# Side chains at a minibinder interface with a clostridial homeodomain-type protein

The target is a homeodomain phBC6A51-type domain-containing protein from Clostridia: MARKRVFTEDLIAAFLEYDKISDIMRATGLSRNTVTRYRDDPQFQDILNQRRVQIIRRSVQKMQQSLTDCVNVLNRIINNDDISPQIRVNAIQIMMSQCKSWTETADLAERVEALERQSKEE

The starting design is an 83-residue minibinder: SNMTVEEYMKKMTKLAKKGEKVRKKILKLFDNYDGSKETFDKILDLLEIFQKYAKQILKTADEMFDDYPEKFPEEAKKKKKKK

Folding the sequences together gives this model.
């Protein structure tokens, strides 16, 4: 008789939040043996990894938005003729660093998507 | 309130350099991503730290605009909300 294991959202959340088996037991109400079986289940580990990658992707997107906001603010400083040229050059240097960070963050987002596709192979 | 424009710019420069160091650590963790909770937790922690530095740059710029409205009149107008 085949029995499909059900991975509830509460169970997934507990493994995402806690490291220790005892903490997961407390959060879920499950026995140590049951928590250990989930931890060692390859299908459950695949689901956890998919969720971790999704969480990372959302955090990368927030990072991109904050970097865009920083670039916009710095650009306004750069275009202000009432500020000394030395300060405007300094603002350009900061802006170039933030643009580089934005570009490399976009590369991170592509890496996250690639990891998501590998996890969903089938 | 007590910082010069130059000191505000210096603070923003330091924040950008701190962010760059964190970004490099994030990239290394992605290069070696093993799917473990440990690596996931480290990446998330570093992403949050990077986000904090980016937000501090924005806050530092806002403080500079508040202290020198005569130099940044367009920014001073924007901060006086539409009411």

The site runs along the target's helices. Binder helix 1 contacts target residues from Ile87 to Val112, while helix 2 follows the stretch from Arg52 to Ile77 and also reaches the loop carrying Asp19. Helix 3 meets the target's Arg76. All structures and binding effects here are computed estimates, untested by experiment.

Every substitution is in the binder, and each mutant is compared with the parent sequence, the best design at that point.

## The binder's first loop and helix 3

We evaluate G35S first. This mutant is predicted to bind about as strongly as the parent sequence. Gly35, in the loop after helix 1, hydrogen-bonds through its backbone to the target's Arg52, and serine keeps that bond, which needs no particular side chain. The bond from binder Thr13 to target Asn90 disappears at no apparent cost. Gly35 stays.

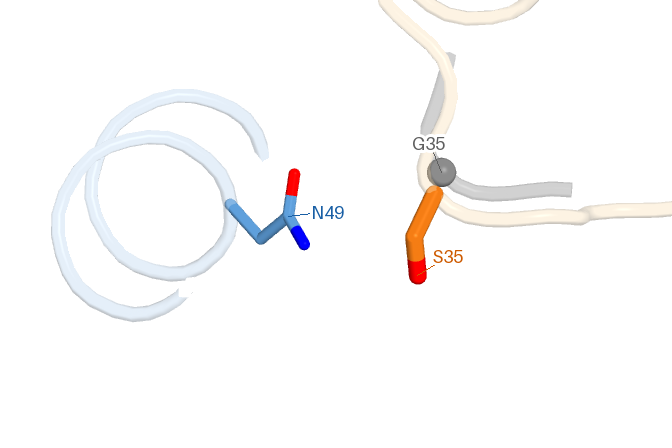
G35S near the target's Asn49, with the old side chain in gray, the new one in orange and target residues in blue. In every panel, a dashed line is a polar contact in that particular model; the text goes by what most predictions agree on, which may be fewer bonds.

In terms of predicted binding, E75W makes the binder far inferior to the parent sequence. Glu75, on helix 3, lies against the target's Arg76 and forms a salt bridge with it. Tryptophan still touches the arginine but cannot balance its charge, which probably explains the loss.

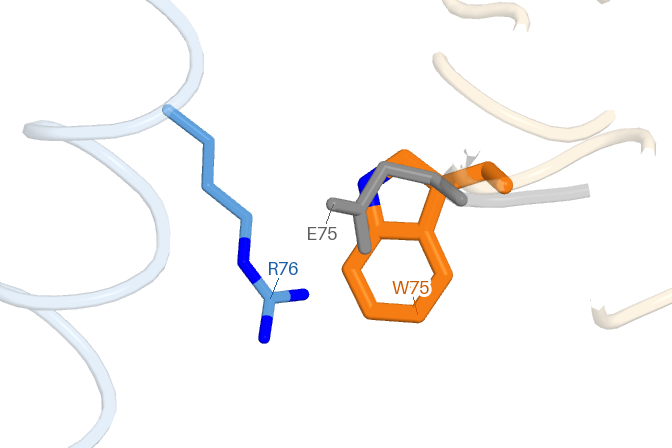
E75W beside the target's Arg76.

Summed up in a word, the prediction for E75Y is worse. Tyrosine also gives up the salt bridge, although it both touches and hydrogen-bonds to the target's Arg76. That bond may be why it suffers less than tryptophan. Neither ring matches the carboxylate, so Glu75 remains.

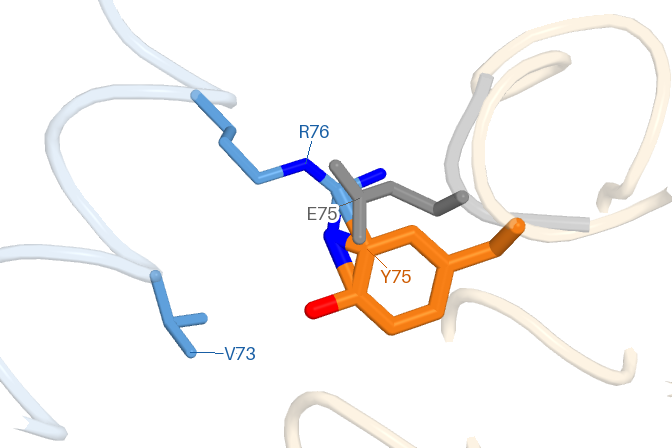
E75Y with the target's Val73 and Arg76.

## Helices 1 and 2 and the adjoining loops

Next we evaluate M9T+K37E+F72L. This mutant is expected to bind far more weakly than the parent sequence, and it has no reliable modeled pose. In the parent, Met9 rests on the target's Ile87, Asn90 and Ala91, Lys37 forms a salt bridge with target Asp19, and Phe72 covers target Ile83. The substitutions shrink the nonpolar side chains and reverse a complementary charge. Any could contribute, and all are dropped.

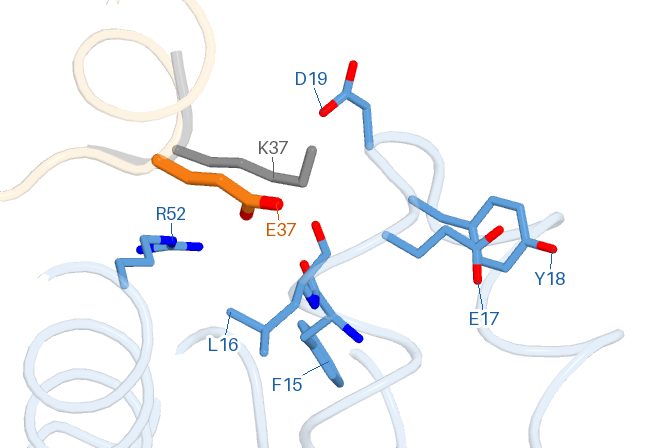
K37E laid onto the earlier design's pose, with target residues including Tyr18, Asp19 and Arg52.

For binding the target, Y33F+F40L+A61M is predicted to leave the binder far inferior to the parent sequence. Its placement is too uncertain to read new contacts. Phenylalanine lacks the hydroxyl with which Tyr33 can bond to target Asn49, and leucine offers less surface than Phe40 spreads over target Arg52, Ile55 and Ile56. Methionine adds bulk where Ala61 only grazes target Val73. We cannot separate these effects, and the parent stands.

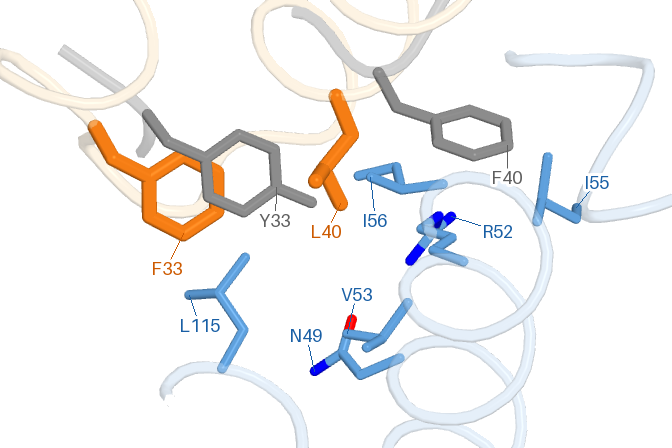
F40L and Y33F with the target's Asn49, Arg52, Ile55, Ile56 and Leu115.

The short verdict on D31Y+K37D+F40E is far worse predicted binding, again without a dependable pose. The mutant removes the charges that pair binder Asp31 with target Arg111 and binder Lys37 with target Asp19. It also puts a carboxylate where Phe40 meets the target's isoleucines. Each is a plausible liability, and none is kept.

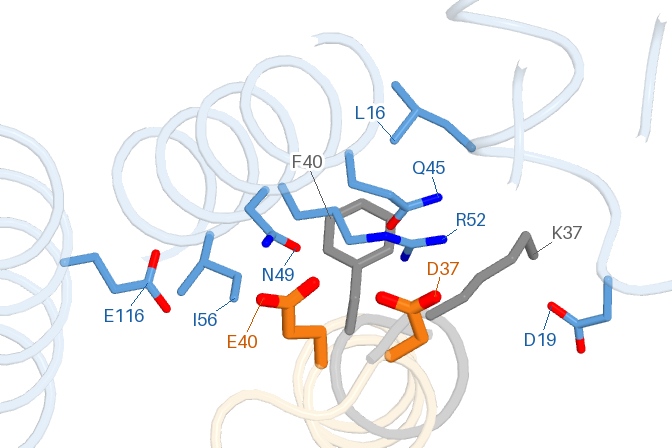
K37D and F40E among target residues including Asp19, Arg52 and Ile56.

We now evaluate F30A+L58F+F72H, which is modeled to bind far more weakly than the parent sequence and finds no well-defined position. Phe30 normally nestles among the target's Ile56, Leu108, Arg111 and Val112, a space alanine cannot fill. Leu58, against target Asp69, Cys70 and Val73, becomes bulkier, while Phe72 becomes more polar. The set is discarded without revealing which substitution matters most.

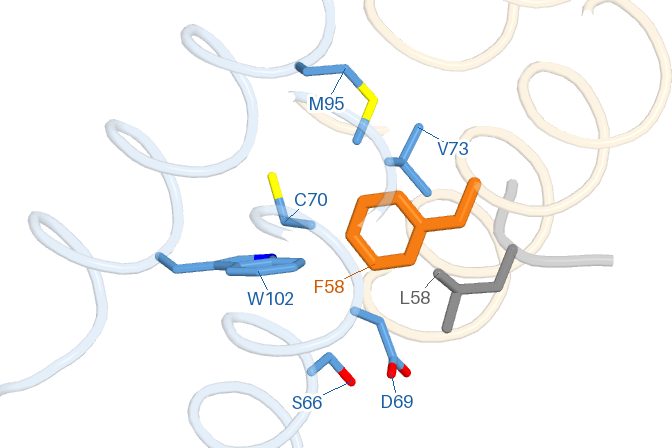
L58F with target residues including Asp69, Cys70 and Val73.

As far as binding goes, F30Y presumably makes the binder far inferior to the parent sequence. Tyrosine gains contact with target Leu115 and hydrogen-bonds to the backbone of Arg111 and Val112, but loses Ile56. Nearby, the binder's Gly35 and Lys37 lose their contacts with target Arg52 and Tyr18, respectively. Accommodating a hydroxyl in this largely nonpolar pocket seems to cost more than the new bonds repay. Phe30 stays.

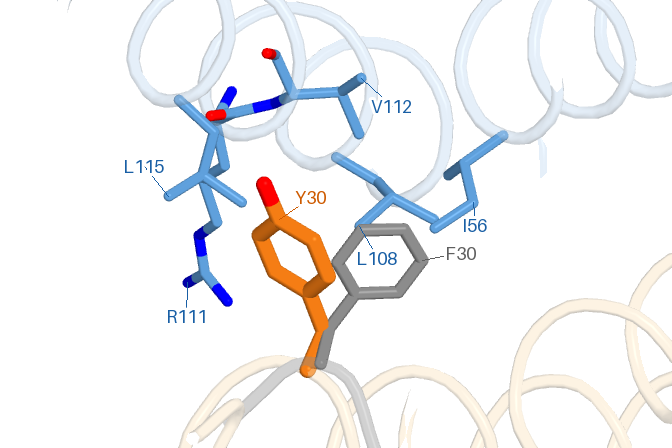
F30Y with the target's Ile56, Leu108, Arg111, Val112 and Leu115.

One word for the predicted effect of Y33L is worse. Leucine keeps this loop position's contact with target Leu115 but cannot hydrogen-bond to Asn49. The same neighboring contacts of binder Gly35 and Lys37 vanish too, suggesting that the larger ring helps seat the loop. Tyr33 is retained.

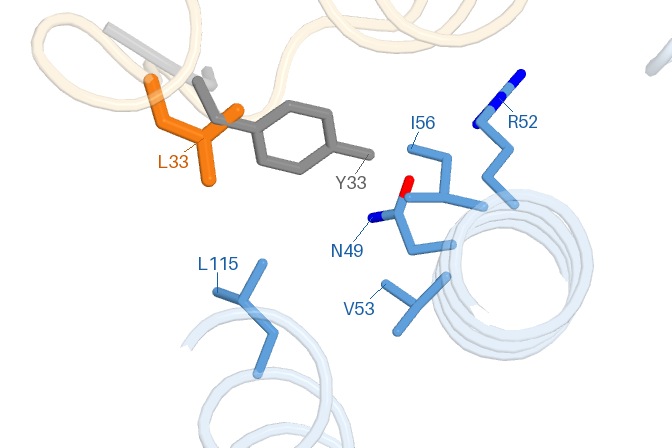
Y33L with target residues including Asn49, Ile56 and Leu115.

## The target-facing side of helix 2

We evaluate L44R. This mutant is predicted to bind far more weakly than the parent sequence. Leu44 lies against the target's Ile55 and Ile56, whereas arginine leaves both and merely brushes Leu16. The likely reason is that a charged group is poorly suited to this hydrophobic patch. Arginine is not adopted.

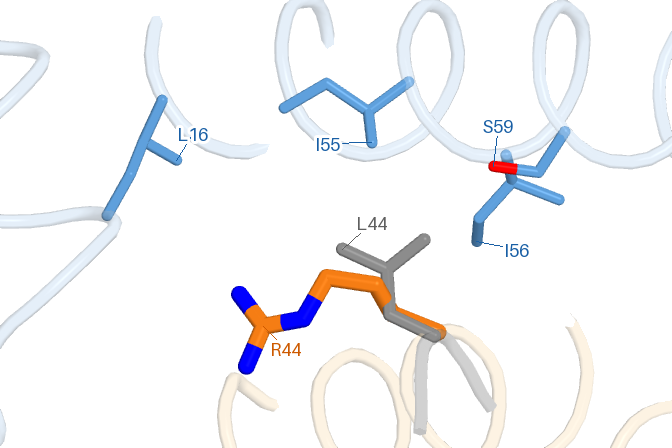
L44R with the target's Leu16, Ile55, Ile56 and Ser59.

In predicted binding, Y33I+A54W+I57E leaves the binder far inferior to the parent sequence. No trustworthy pose emerges. Besides removing the Tyr33 ring, the mutant places a very large side chain where Ala54 skims target Ser66 and Cys70, and a charge where Ile57 meets Cys70. Crowding and charge burial are both possible, but neither is tested alone. The parent is unchanged.

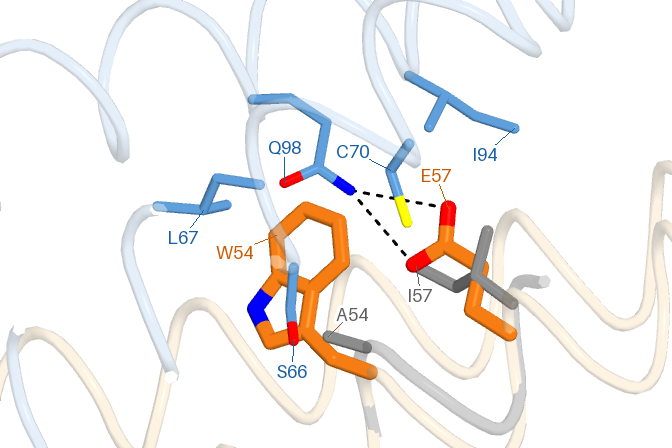
A54W and I57E with target residues including Ser66, Leu67 and Cys70.

In a word, the prediction for L44M+A54Q+K78R is better. Methionine keeps the contacts with target Ile55 and Ile56 and extends to Ser59. Glutamine settles against target Ser66 and Cys70, which alanine hardly reaches. On helix 3, Arg78 adds contact with target Arg76, although the like charges remain close. Elsewhere, binder Phe30 gains target Leu115, while binder Leu47 loses Val60. Longer, flexible side chains may fill the interface more fully, but no single substitution can take the credit. This mutant becomes the parent sequence.

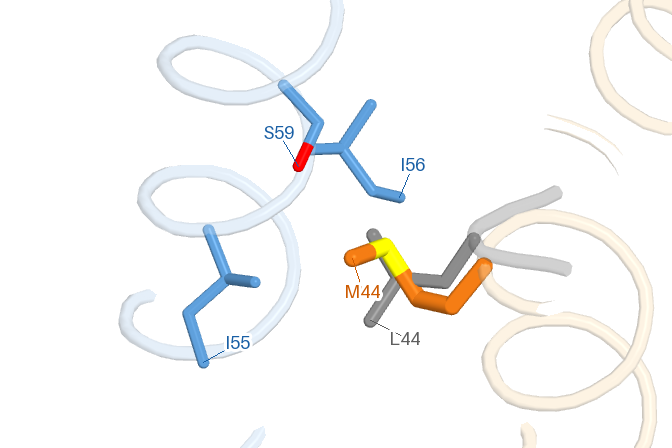
L44M with the target's Ile55, Ile56 and Ser59.

We evaluate L58K next, and it is expected to bind more weakly than the new parent sequence. Lysine keeps leucine's contact with target Val73 but loses Asp69 and Cys70. Despite the nearby aspartate, no salt bridge forms, so the mutant appears to surrender packing without compensation. Leu58 stays.

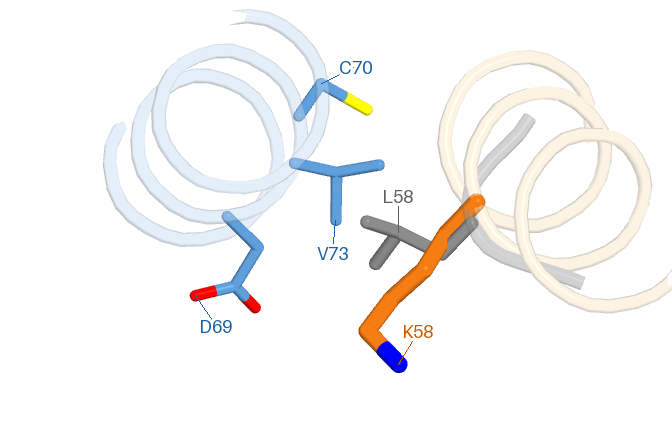
L58K with the target's Asp69, Cys70 and Val73.

## Around the target's Ile83 and Ile56

In terms of binding the target, F72Y presumably puts the binder on par with the parent sequence. The ring, in the loop before helix 3, still covers target Ile83 and now also touches Asn80. A hydroxyl seems tolerable at this partly polar edge, unlike at position 30. With no clear gain, Phe72 remains.

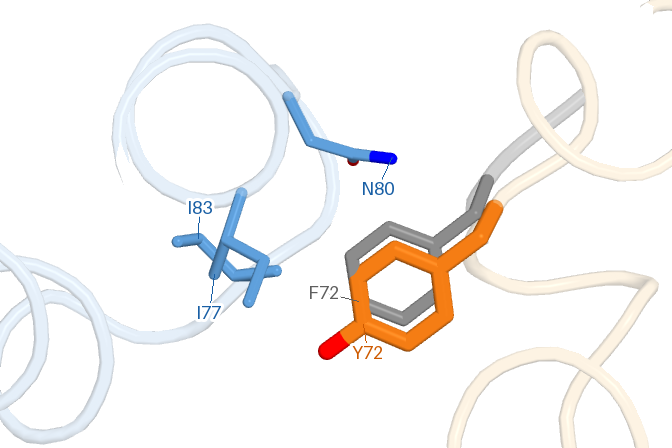
F72Y with the target's Ile77, Asn80 and Ile83.

Put briefly, A16G+F30Y+D41N is predicted to be far worse. Ala16 lightly touches target Ile94 and Gln98, while glycine reaches only Gln98 and may loosen helix 1. Tyr30 holds target Ile56 and Leu108 but loses Val112 and Leu115. Asn41 removes a negative charge near target Asp19, yet any benefit is hidden. The result agrees with F30Y alone, though the other substitutions may contribute. None is carried forward.

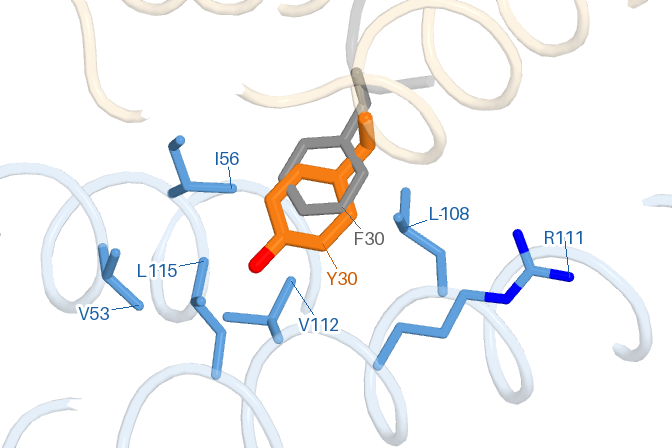
F30Y with target residues including Ile56, Leu108, Val112 and Leu115.

We evaluate L47F. This mutant is predicted to bind more strongly than the parent sequence. In the parent, Leu47 on helix 2 lies against target Met63. Phenylalanine keeps that contact and also spans Ile56, Ser59 and Val60. Binder Ile43, Gln51 and Gln54 shed some packing, while Thr13 regains its bond to target Asn90. The broad ring probably fills this mostly hydrophobic surface better, and it is kept.

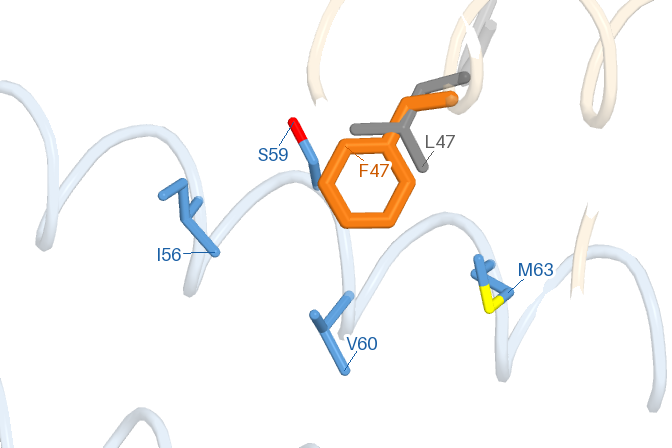
L47F with the target's Ile56, Ser59, Val60 and Met63.

## The whole interface

The best design carries L44M+L47F+A54Q+K78R and is predicted to bind far better than the starting design, with a confidently modeled interface.

Its sequence is: SNMTVEEYMKKMTKLAKKGEKVRKKILKLFDNYDGSKETFDKIMDLFEIFQKYQKQILKTADEMFDDYPEKFPEEAKRKKKKK

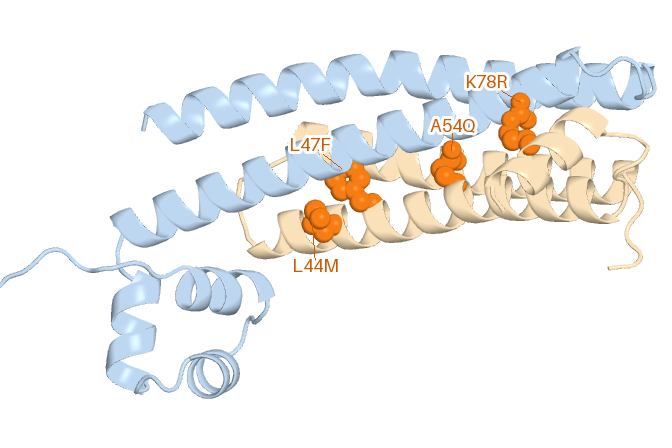
The final complex, with the target in pale blue, the binder in pale orange and side chains that differ from the start as orange spheres.

The predictions favor a hydrophobic center around the target's Ile55, Ile56, Val60, Met63 and Leu108. The binder covers it with phenylalanines at 30, 40 and 47 and a nonpolar chain at 44. Of these, positions 30, 44 and 47 have support from single substitutions. Farther along, leucine suits position 58, and Gln54 and Arg78 are supported only together with Met44.

At the edges, the models prefer an acidic residue at 75 opposite target Arg76, and tyrosine over leucine at 33, even though Tyr33 ends up packing against target Ile56 and Leu115 without its Asn49 bond. The salt bridges from binder Lys37 and Asp31 persist but are never tested individually. Position 35 accepts glycine or serine, and position 72 accepts phenylalanine or tyrosine.

The predictions argue against a hydroxyl on the ring at 30, positive charges at 44 or 58, and aromatic replacements for Glu75. On this target, a new hydrogen bond is not expected to make up for disturbed hydrophobic packing or a lost salt bridge.